Scientist: The target is a type II toxin-antitoxin system HicA family toxin from Dermabacter: MVKPLKYRDAAKVLRARGWRHDSTRGSHEKWKHPLNPSPIILPAHPEISPGVIRSIARTLGSQAPKEWR

The starting antibody Fv, numbered sequentially along each chain, is: VH: QVQLQESGPGLVKPSETLSLTCTVSGGSISSYDWSWIRQPPGKGLEWIGYIYSSVYPDYNPSLKSRVTISVDTAKNQFSLNLNSVTAADTAVYYCARDGSVKSSSGRNLTVIDVWGQGTPVTVSS VL: DIVMTQSPLSLPVTPGEPASMSCRSSQSLLNTNGYNFLDWYLQKPGQSPQLLIYLASNRFSGVSDRFSGSGSGTNFTLKISRVEAEDVGVYYCMQLKEPPDTFGPGTKVDIK

This is the structural model for those sequences.
């Protein structure tokens, strides 16, 4: 069961995995990794929904934290 | 000074595909994101979608099943395909640049800042 | 989708006098960083839209200081301090906070 995460905790995982913030369109942050052609879209909300966390975990693959699956 | 110019047929038959191209001059297409917006006669503006990093499109849900936006980097162009058109798709079509401004904290925030002149498209038998 | 409404839909104006128009959104346009993702555009007759105001209150490059934007959350105002003949056209507000981007129906400014 995936729980909501705070934005800062999700962003910390992305940075630790080599992702960097690229640009922001409204409430959606676009994060890129030099070795992954698919961007990650991270909502700039205080809490990140479980659905969004699951979507990010799919993009991260084996690099996703166990608790995000 | 980036400039945008739409091109394509002005008349399209119902059920066919509308295909438009936007030619970018005065800048590299790879440096920005790009939108398509349309305006039916005598009506307001409707955002169709945009393409991020030349490879990641996002579409208005009202049109998503029928629309494709793509980039041709070699020609410095991006394109709109809208399938299965009806009279409701009659509009002036604009291409536009998703540019950026800096926030007070230094972040890049998107604005739609440069527009083409628009190209009228009529869907009629 | 965030629904944008504008009032009035038609605004007859007299050159030299001030003008004011409003825009309302069905959801707050204020993000967690304190920015309101509300932009204003002018479409002059026969022309494409041009950006006037971004983030509710910032004039875009080259825009006359006669234009000012204000408001936050769900209610926004565009003011013209002294109307000139070249200000005729349709003024659209647009939200860029949550996809899809959505525009208001426009306020048509005409000379009386």
């Amino acid at each position: 069961m995936v729980k909501p995460l705070k934005y800062r905790d999700a962003a910390k995982v992305l940075r630790a995995r080599g992702w960097r913030h690229d640009s922001t369109r409204g409430s959606h942050e676009k994060w890129k990794h030099p070795l992954n052609p698919s961007p990650i879209i991270l909502p700039a909300h205080p809490e990140i929904s479980p659905g969004v966390i699951r979507s990010i975990a799919r993009t991260l693959g084996s690099q996703a934290p166990k608790e995000w699956r | 000074q980036v400039q945008l110019q739409e091109s394509g047929p002005g008349l399209v038959k119902p059920s066919e595909t509308l295909s438009l191209t936007c030619t970018v001059s005065g800048g590299s297409i790879s440096s920005y994101d790009w939108s398509w917006i349309r305006q039916p006669p005598g009506k307001g503006l409707e955002w169709i979608g945009y393409i991020y990093s030349s490879v990641y499109p996002d579409y208005n849900p009202s049109l998503k099943s029928r629309v494709t936006i793509s980039v041709d980097t070699a020609k410095n162009q991006f394109s709109l395909n809208l399938n299965s058109v009806t009279a409701a798709d009659t509009a002036v079509y604009y291409c536009a640049r998703d540019g950026s401004v800096k926030s007070s904290s230094g972040r890049n925030l998107t604005v739609i800042d440069v527009w083409g002149q628009g190209t009228p498209v009529t869907v009629s038998s | 989708d965030i629904v944008m409404t504008q009032s009035p839909l038609s605004l007859p104006v007299t050159p030299g006098e001030p003008a004011s128009m409003s825009c309302r959104s069905s959801q707050s346009l204020l993000n967690t960083n304190g920015y309101n993702f509300l932009d204003w555009y002018l479409q002059k007759p026969g022309q494409s839209p041009q950006l006037l105001i971004y983030l509710a209150s910032n004039r875009f490059s080259g825009v006359s200081d006669r234009f000012s934007g204000s408001g936050s959350g769900t209610n926004f105002t565009l003011k013209i301090s002294r109307v000139e003949a070249e200000d005729v056209g349709v003024y659209y507000c647009m939200q860029l906070k949550e996809p899809p981007d959505t525009f208001g129906p426009g306020t048509k400014v005409d000379i009386k």

Colleague: Every structure and every effect on binding here is a computational prediction, not a measurement.

Scientist: Does VH L109S, in CDR-H3, make a better or a worse binder?

Colleague: A worse one, by prediction. Leucine rests against target T24, and with serine the model finds no reliable binding arrangement. That nonpolar contact probably matters.

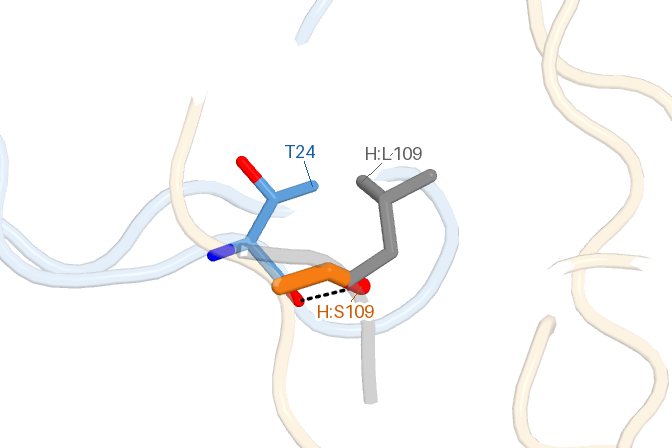
VH L109S beside target T24, with the old side chain gray, the new one orange and the target blue. Dashes in these pictures mark polar contacts in a single prediction; the text counts only contacts that most of the models share.

Scientist: Verdict on VH Y52F in CDR-H2 with VL D101N in CDR-L3?

Colleague: Predicted to be detrimental. The tyrosine hydrogen-bonds to target D22 and lies against K30, K32 and P39, while the aspartate forms a salt bridge with target R25. Removing both hydroxyl and charge leaves the complex uncertain, and either loss could be responsible.

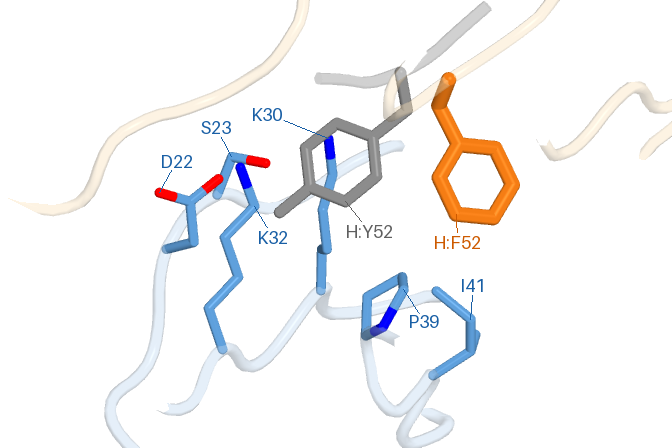
VH Y52F with target D22, K30, K32 and P39.

Scientist: With VH N108T, in CDR-H3, is binding tightened or loosened?

Colleague: Neither, in the model, so we keep asparagine. Both residues hydrogen-bond to target T24 backbone to backbone, which may explain why the side chain can change.

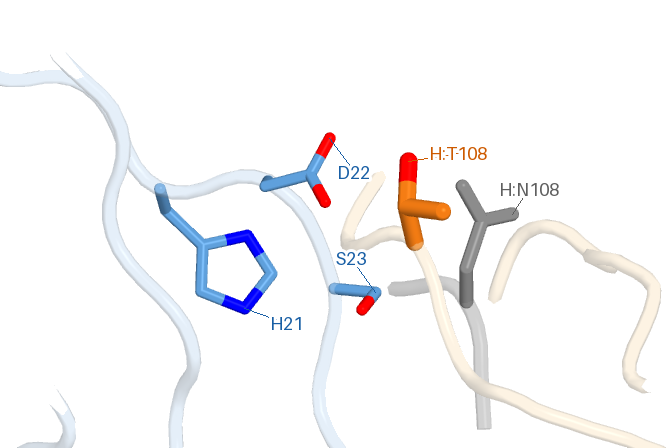
VH N108T near target H21, D22 and S23.

Scientist: Is the binder better or worse with VH Y52G plus VH I112V in CDR-H3?

Colleague: Computed to be worse, with no dependable pose. Glycine removes the ring that meets target K30, K32 and P39, whereas the isoleucine only grazes target R25. The ring seems the larger loss, but the mutations aren't separated.

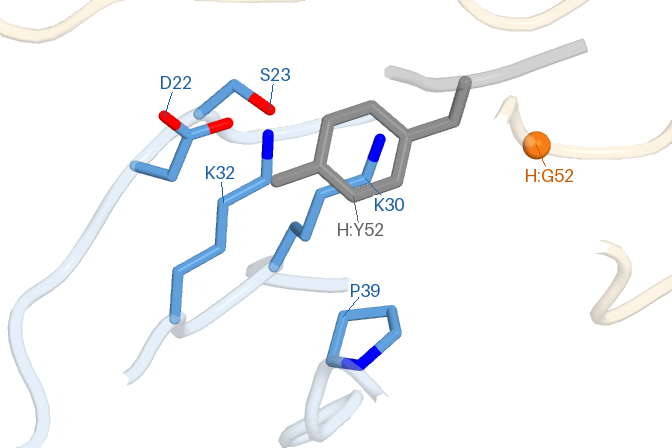
VH Y52G with target D22, K30, K32 and P39.

Scientist: Your verdict on VL F37I in CDR-L1 with VL L96I in CDR-L3?

Colleague: Neutral in the prediction, so neither is kept. VL I37 still touches target G26, but VL I96 gives up leucine's packing against target R25 and its backbone bond to G26. Elsewhere, VH loses hydrogen bonds to target D22 and K32 and gains others to S38 and the D22 backbone, perhaps evening things out.

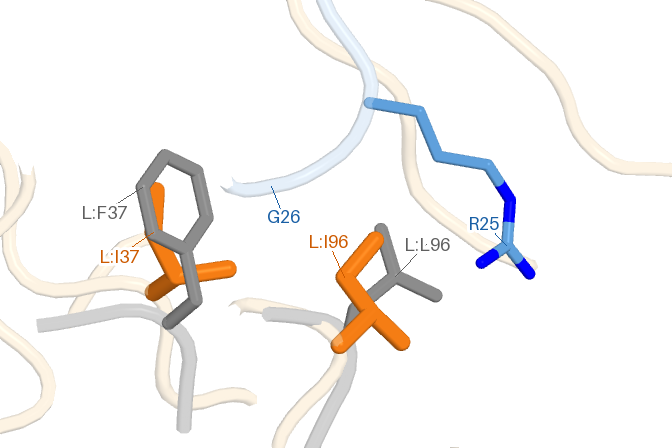
VL L96I and F37I beside target R25 and G26.

Scientist: Do VH Y52K and VL P99F, in CDR-L3, tighten or loosen binding?

Colleague: They are expected to loosen it. The proline sits against target H28, and lysine would put a positive charge where tyrosine meets target K30 and K32. Repulsion is plausible, but there is no trustworthy pose to show it.

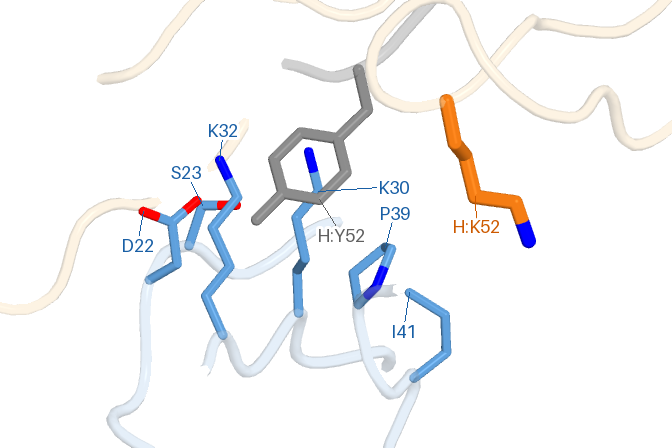
VH Y52K with target D22, K30, K32 and P39.

Scientist: Better or worse with VL N31S and F37M, both in CDR-L1?

Colleague: Worse, the model says, so the starting sequence remains the working design. The asparagine brushes target G26 and the phenylalanine presses against it. The mutant cannot be placed confidently, leaving the cause unclear.

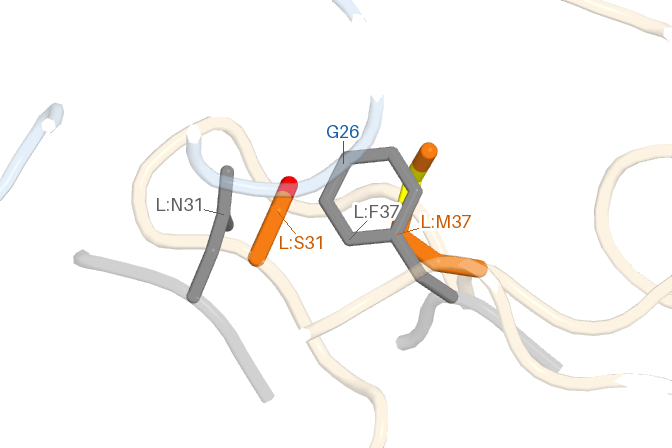
VL F37M and N31S around target G26.

Scientist: Verdict on VL T32Y, in the same loop?

Colleague: Strongly beneficial by prediction, and it becomes the working design. Threonine reaches only target P46, while tyrosine covers loop residues A44, H45 and P46 plus Y7 in a helix. The broad ring probably buries surface that threonine leaves exposed. VH N108 and VL N31 also gain hydrogen bonds to the target backbone at D22 and G26, respectively, though VL P99 leaves target H28.

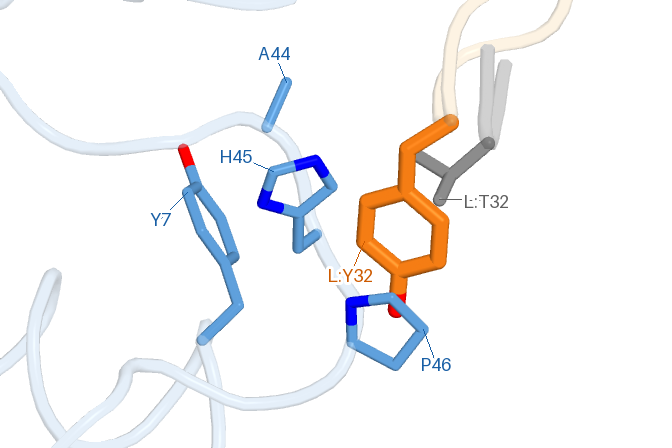
VL T32Y with target Y7, A44, H45 and P46.

Scientist: With VL Y32R and L96V, is binding tighter or looser?

Colleague: Much looser, as modelled. Arginine makes no lasting contact, abandoning the patch that tyrosine covers. Valine keeps the backbone bond to target G26 but no longer leans on R25. Both losses may contribute.

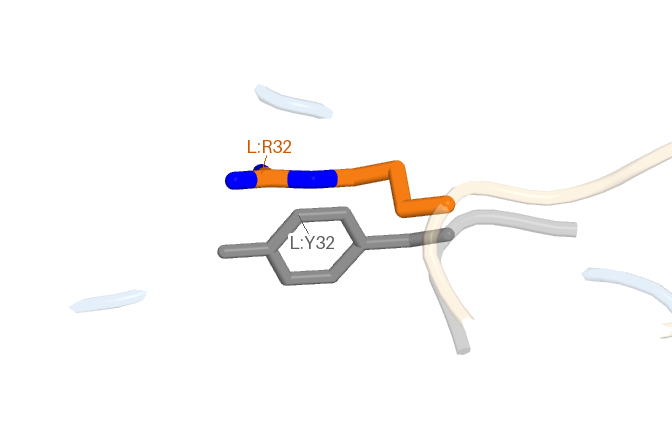
VL Y32R, with the old binder laid onto the new pose and no target residue close enough to draw.

Scientist: Do VH I29V in CDR-H1 and VH S100K in CDR-H3 make a better or a worse binder?

Colleague: A better one, computationally, and both are carried forward. Neither residue at VH 29 holds a target contact, nor does the serine, but lysine forms a salt bridge with target D22. VL F37 also gains contact with target T24, while VH hydrogen bonds to target K32 and P37 disappear. The charge pair is a plausible explanation, though it isn't tested alone.

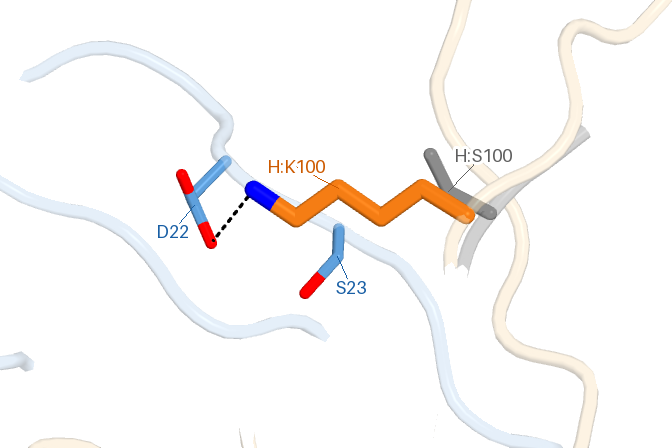
VH S100K near target D22 and S23.

Scientist: What is the verdict on VL F37Q?

Colleague: Predicted to be severely detrimental. In the working design the ring spans target T24, R25 and G26, whereas glutamine retains only G26. A hydrogen bond from the VL K97 backbone to target S27 also goes. A flexible polar side chain seems a poor cover for this stretch.

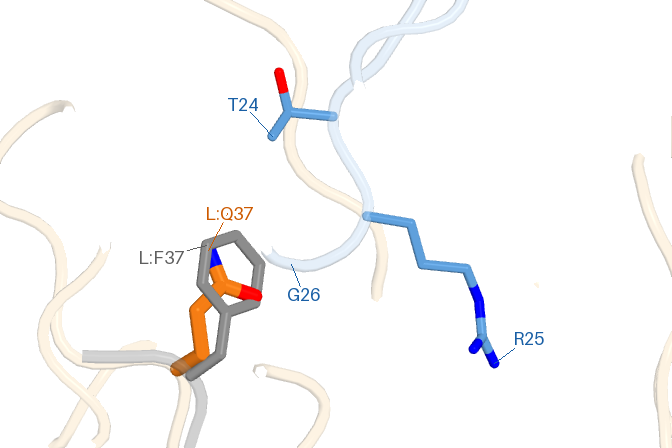
VL F37Q alongside target T24, R25 and G26.

Scientist: Does VH D98E, in CDR-H3, with VL L96G tighten or loosen binding?

Colleague: The model has it loosening. Glutamate preserves the salt bridge to target R25, but glycine loses leucine's packing there and its backbone bond to target G26. Hydrogen bonds to target T24 and S27 are lost nearby. Glycine may leave the loop less supported, although the longer acid could contribute too.

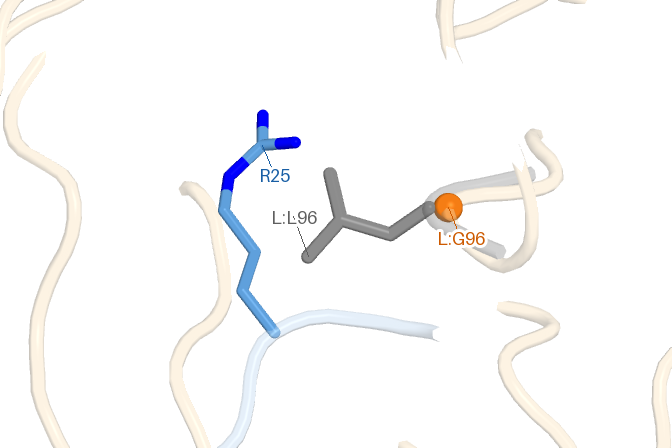
VL L96G beside target R25.

Scientist: Is it a better or a worse binder with VH T110V in CDR-H3 and VL K97L in CDR-L3?

Colleague: Predicted better, and both join the working design. Valine trades threonine's side-chain hydrogen bond to target T24 for packing, still touching R25. Leucine gives up a hydrogen bond to target S27 but settles against G26 and S27. Both keep their backbone-to-backbone bonds. Added nonpolar contact may explain the shared gain, despite VH R107 approaching the similarly charged target R15.

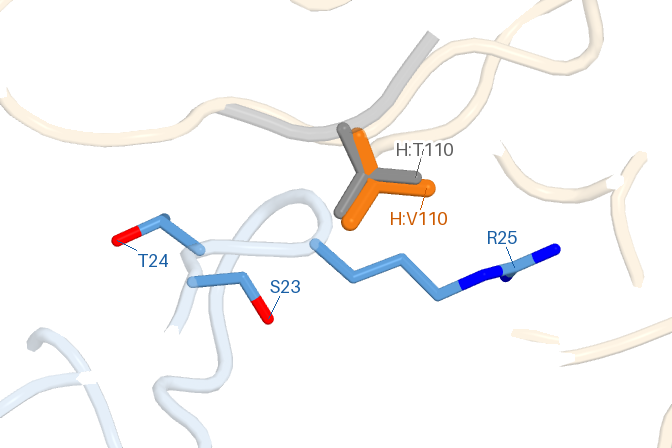
VH T110V with target S23, T24 and R25.

Scientist: Verdict on VH V110Y with VL L97F?

Colleague: Heavily detrimental in the prediction, with no convincing complex. Valine and leucine sit where the binder's backbone pairs with target T24 and S27, so an aromatic ring may be too bulky at one or both sites.

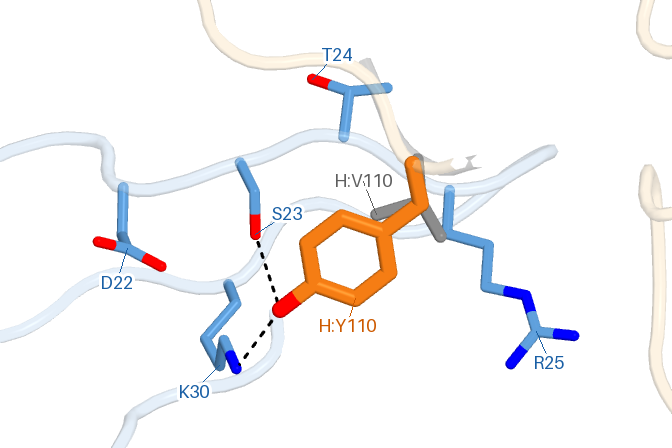
VH V110Y among target D22, S23, T24, R25 and K30.

Scientist: With VH K100Q and VL N31T, is binding tightened or loosened?

Colleague: Loosened, by the model's estimate. Neutral glutamine loses the salt bridge to target D22, and threonine loses the hydrogen bond to the target G26 backbone. VL Y32 also slips off target Y7, and VL F37 off target T24. Neither mutation can be singled out.

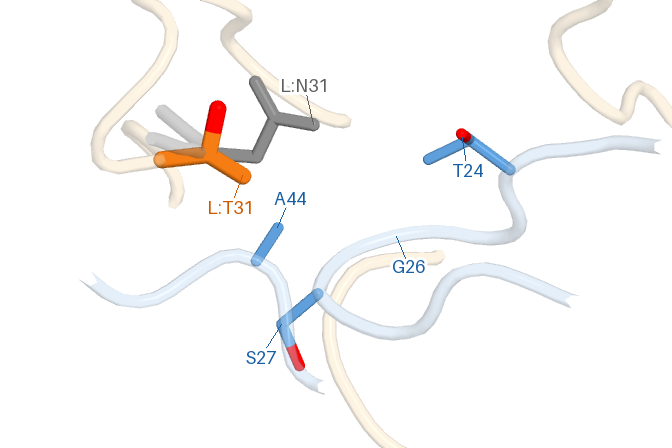
VL N31T near target T24, G26, S27 and A44.

Scientist: Does VH V110R alone make the binder better or worse?

Colleague: Worse, as computed. Arginine keeps valine's contacts and adds a salt bridge to target D22 and a hydrogen bond to S23. However, it approaches positively charged target K30, and VL L97 loses its packing against target S27. Repulsion or crowding probably outweighs the additions.

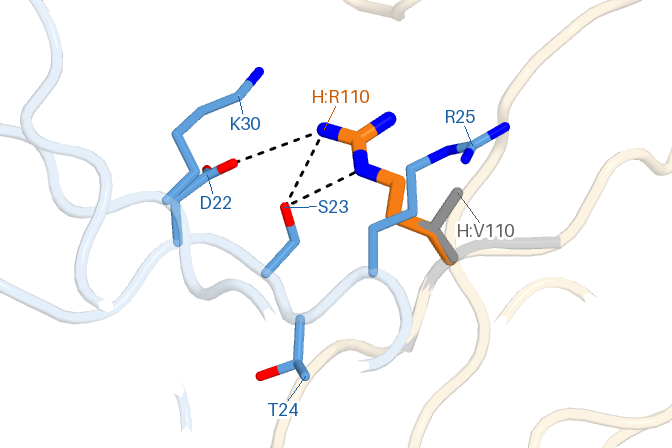
VH V110R among target D22, S23, T24, R25 and K30.

Scientist: Your verdict on VH S35D, in CDR-H1?

Colleague: Predicted neutral, so serine stays. Serine scarcely reaches target R25, while aspartate forms a salt bridge with it. That arginine already pairs with VH D98 and VL D101, so another acid may add little.

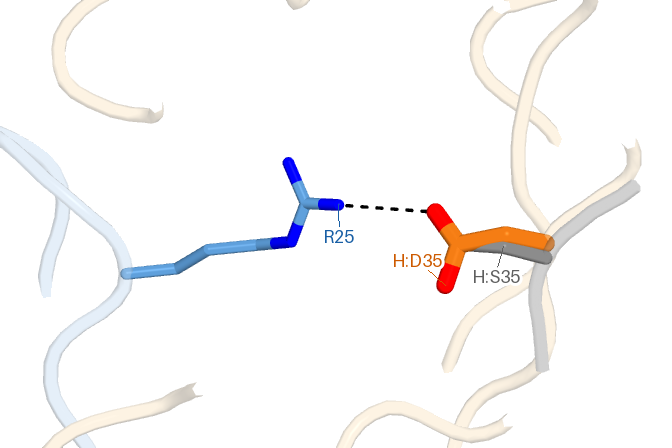
VH S35D beside target R25.

Scientist: Which design comes out best overall?

Colleague: The one carrying VH I29V, S100K and T110V with VL T32Y and K97L. It is predicted to bind far better than the start, with a confidently modelled interface: VH: QVQLQESGPGLVKPSETLSLTCTVSGGSVSSYDWSWIRQPPGKGLEWIGYIYSSVYPDYNPSLKSRVTISVDTAKNQFSLNLNSVTAADTAVYYCARDGKVKSSSGRNLVVIDVWGQGTPVTVSS VL: DIVMTQSPLSLPVTPGEPASMSCRSSQSLLNYNGYNFLDWYLQKPGQSPQLLIYLASNRFSGVSDRFSGSGSGTNFTLKISRVEAEDVGVYYCMQLLEPPDTFGPGTKVDIK

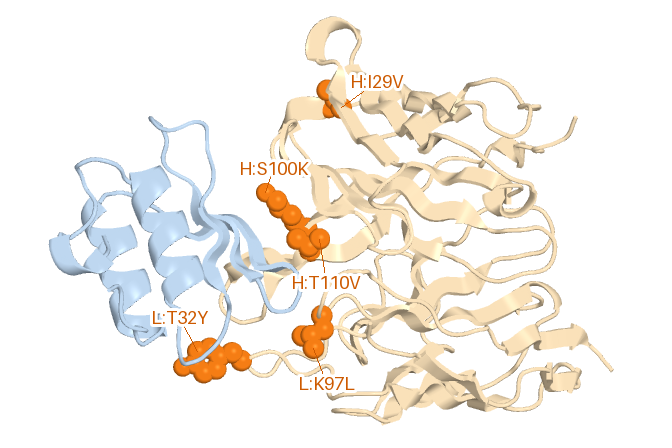
The whole final complex, target pale blue and binder pale orange, with side chains that differ from the start as orange spheres.

Scientist: What does this target want from a binder?

Colleague: The predictions favor a close grip on its strand and loop from D22 to S27. VH N108 and V110 pair backbones with target T24, and VL L97 does so with target S27. Nonpolar side chains cover this stretch: leucine at VH 109, compact valine at VH 110, phenylalanine at VL 37, and leucines at VL 96 and 97. Isoleucines at VL 37 and 96 are tolerated together in the starting design. The clearest single gain is tyrosine at VL 32, spread over target Y7 and A44 to P46.

Around that core, they favor complementary charges, with acids at VH 98 and VL 101 for target R25, an acid at VH 33 for target K30, and lysine at VH 100 for target D22. VH Y52, against target P39 and I41, looks worth keeping, though every replacement comes with a second mutation.

They disfavor serine at VH 109, glutamine at VL 37, and bulky or positive side chains at VH 110. An extra salt bridge is not expected to help automatically, especially where its partner is already paired or a like charge lies nearby.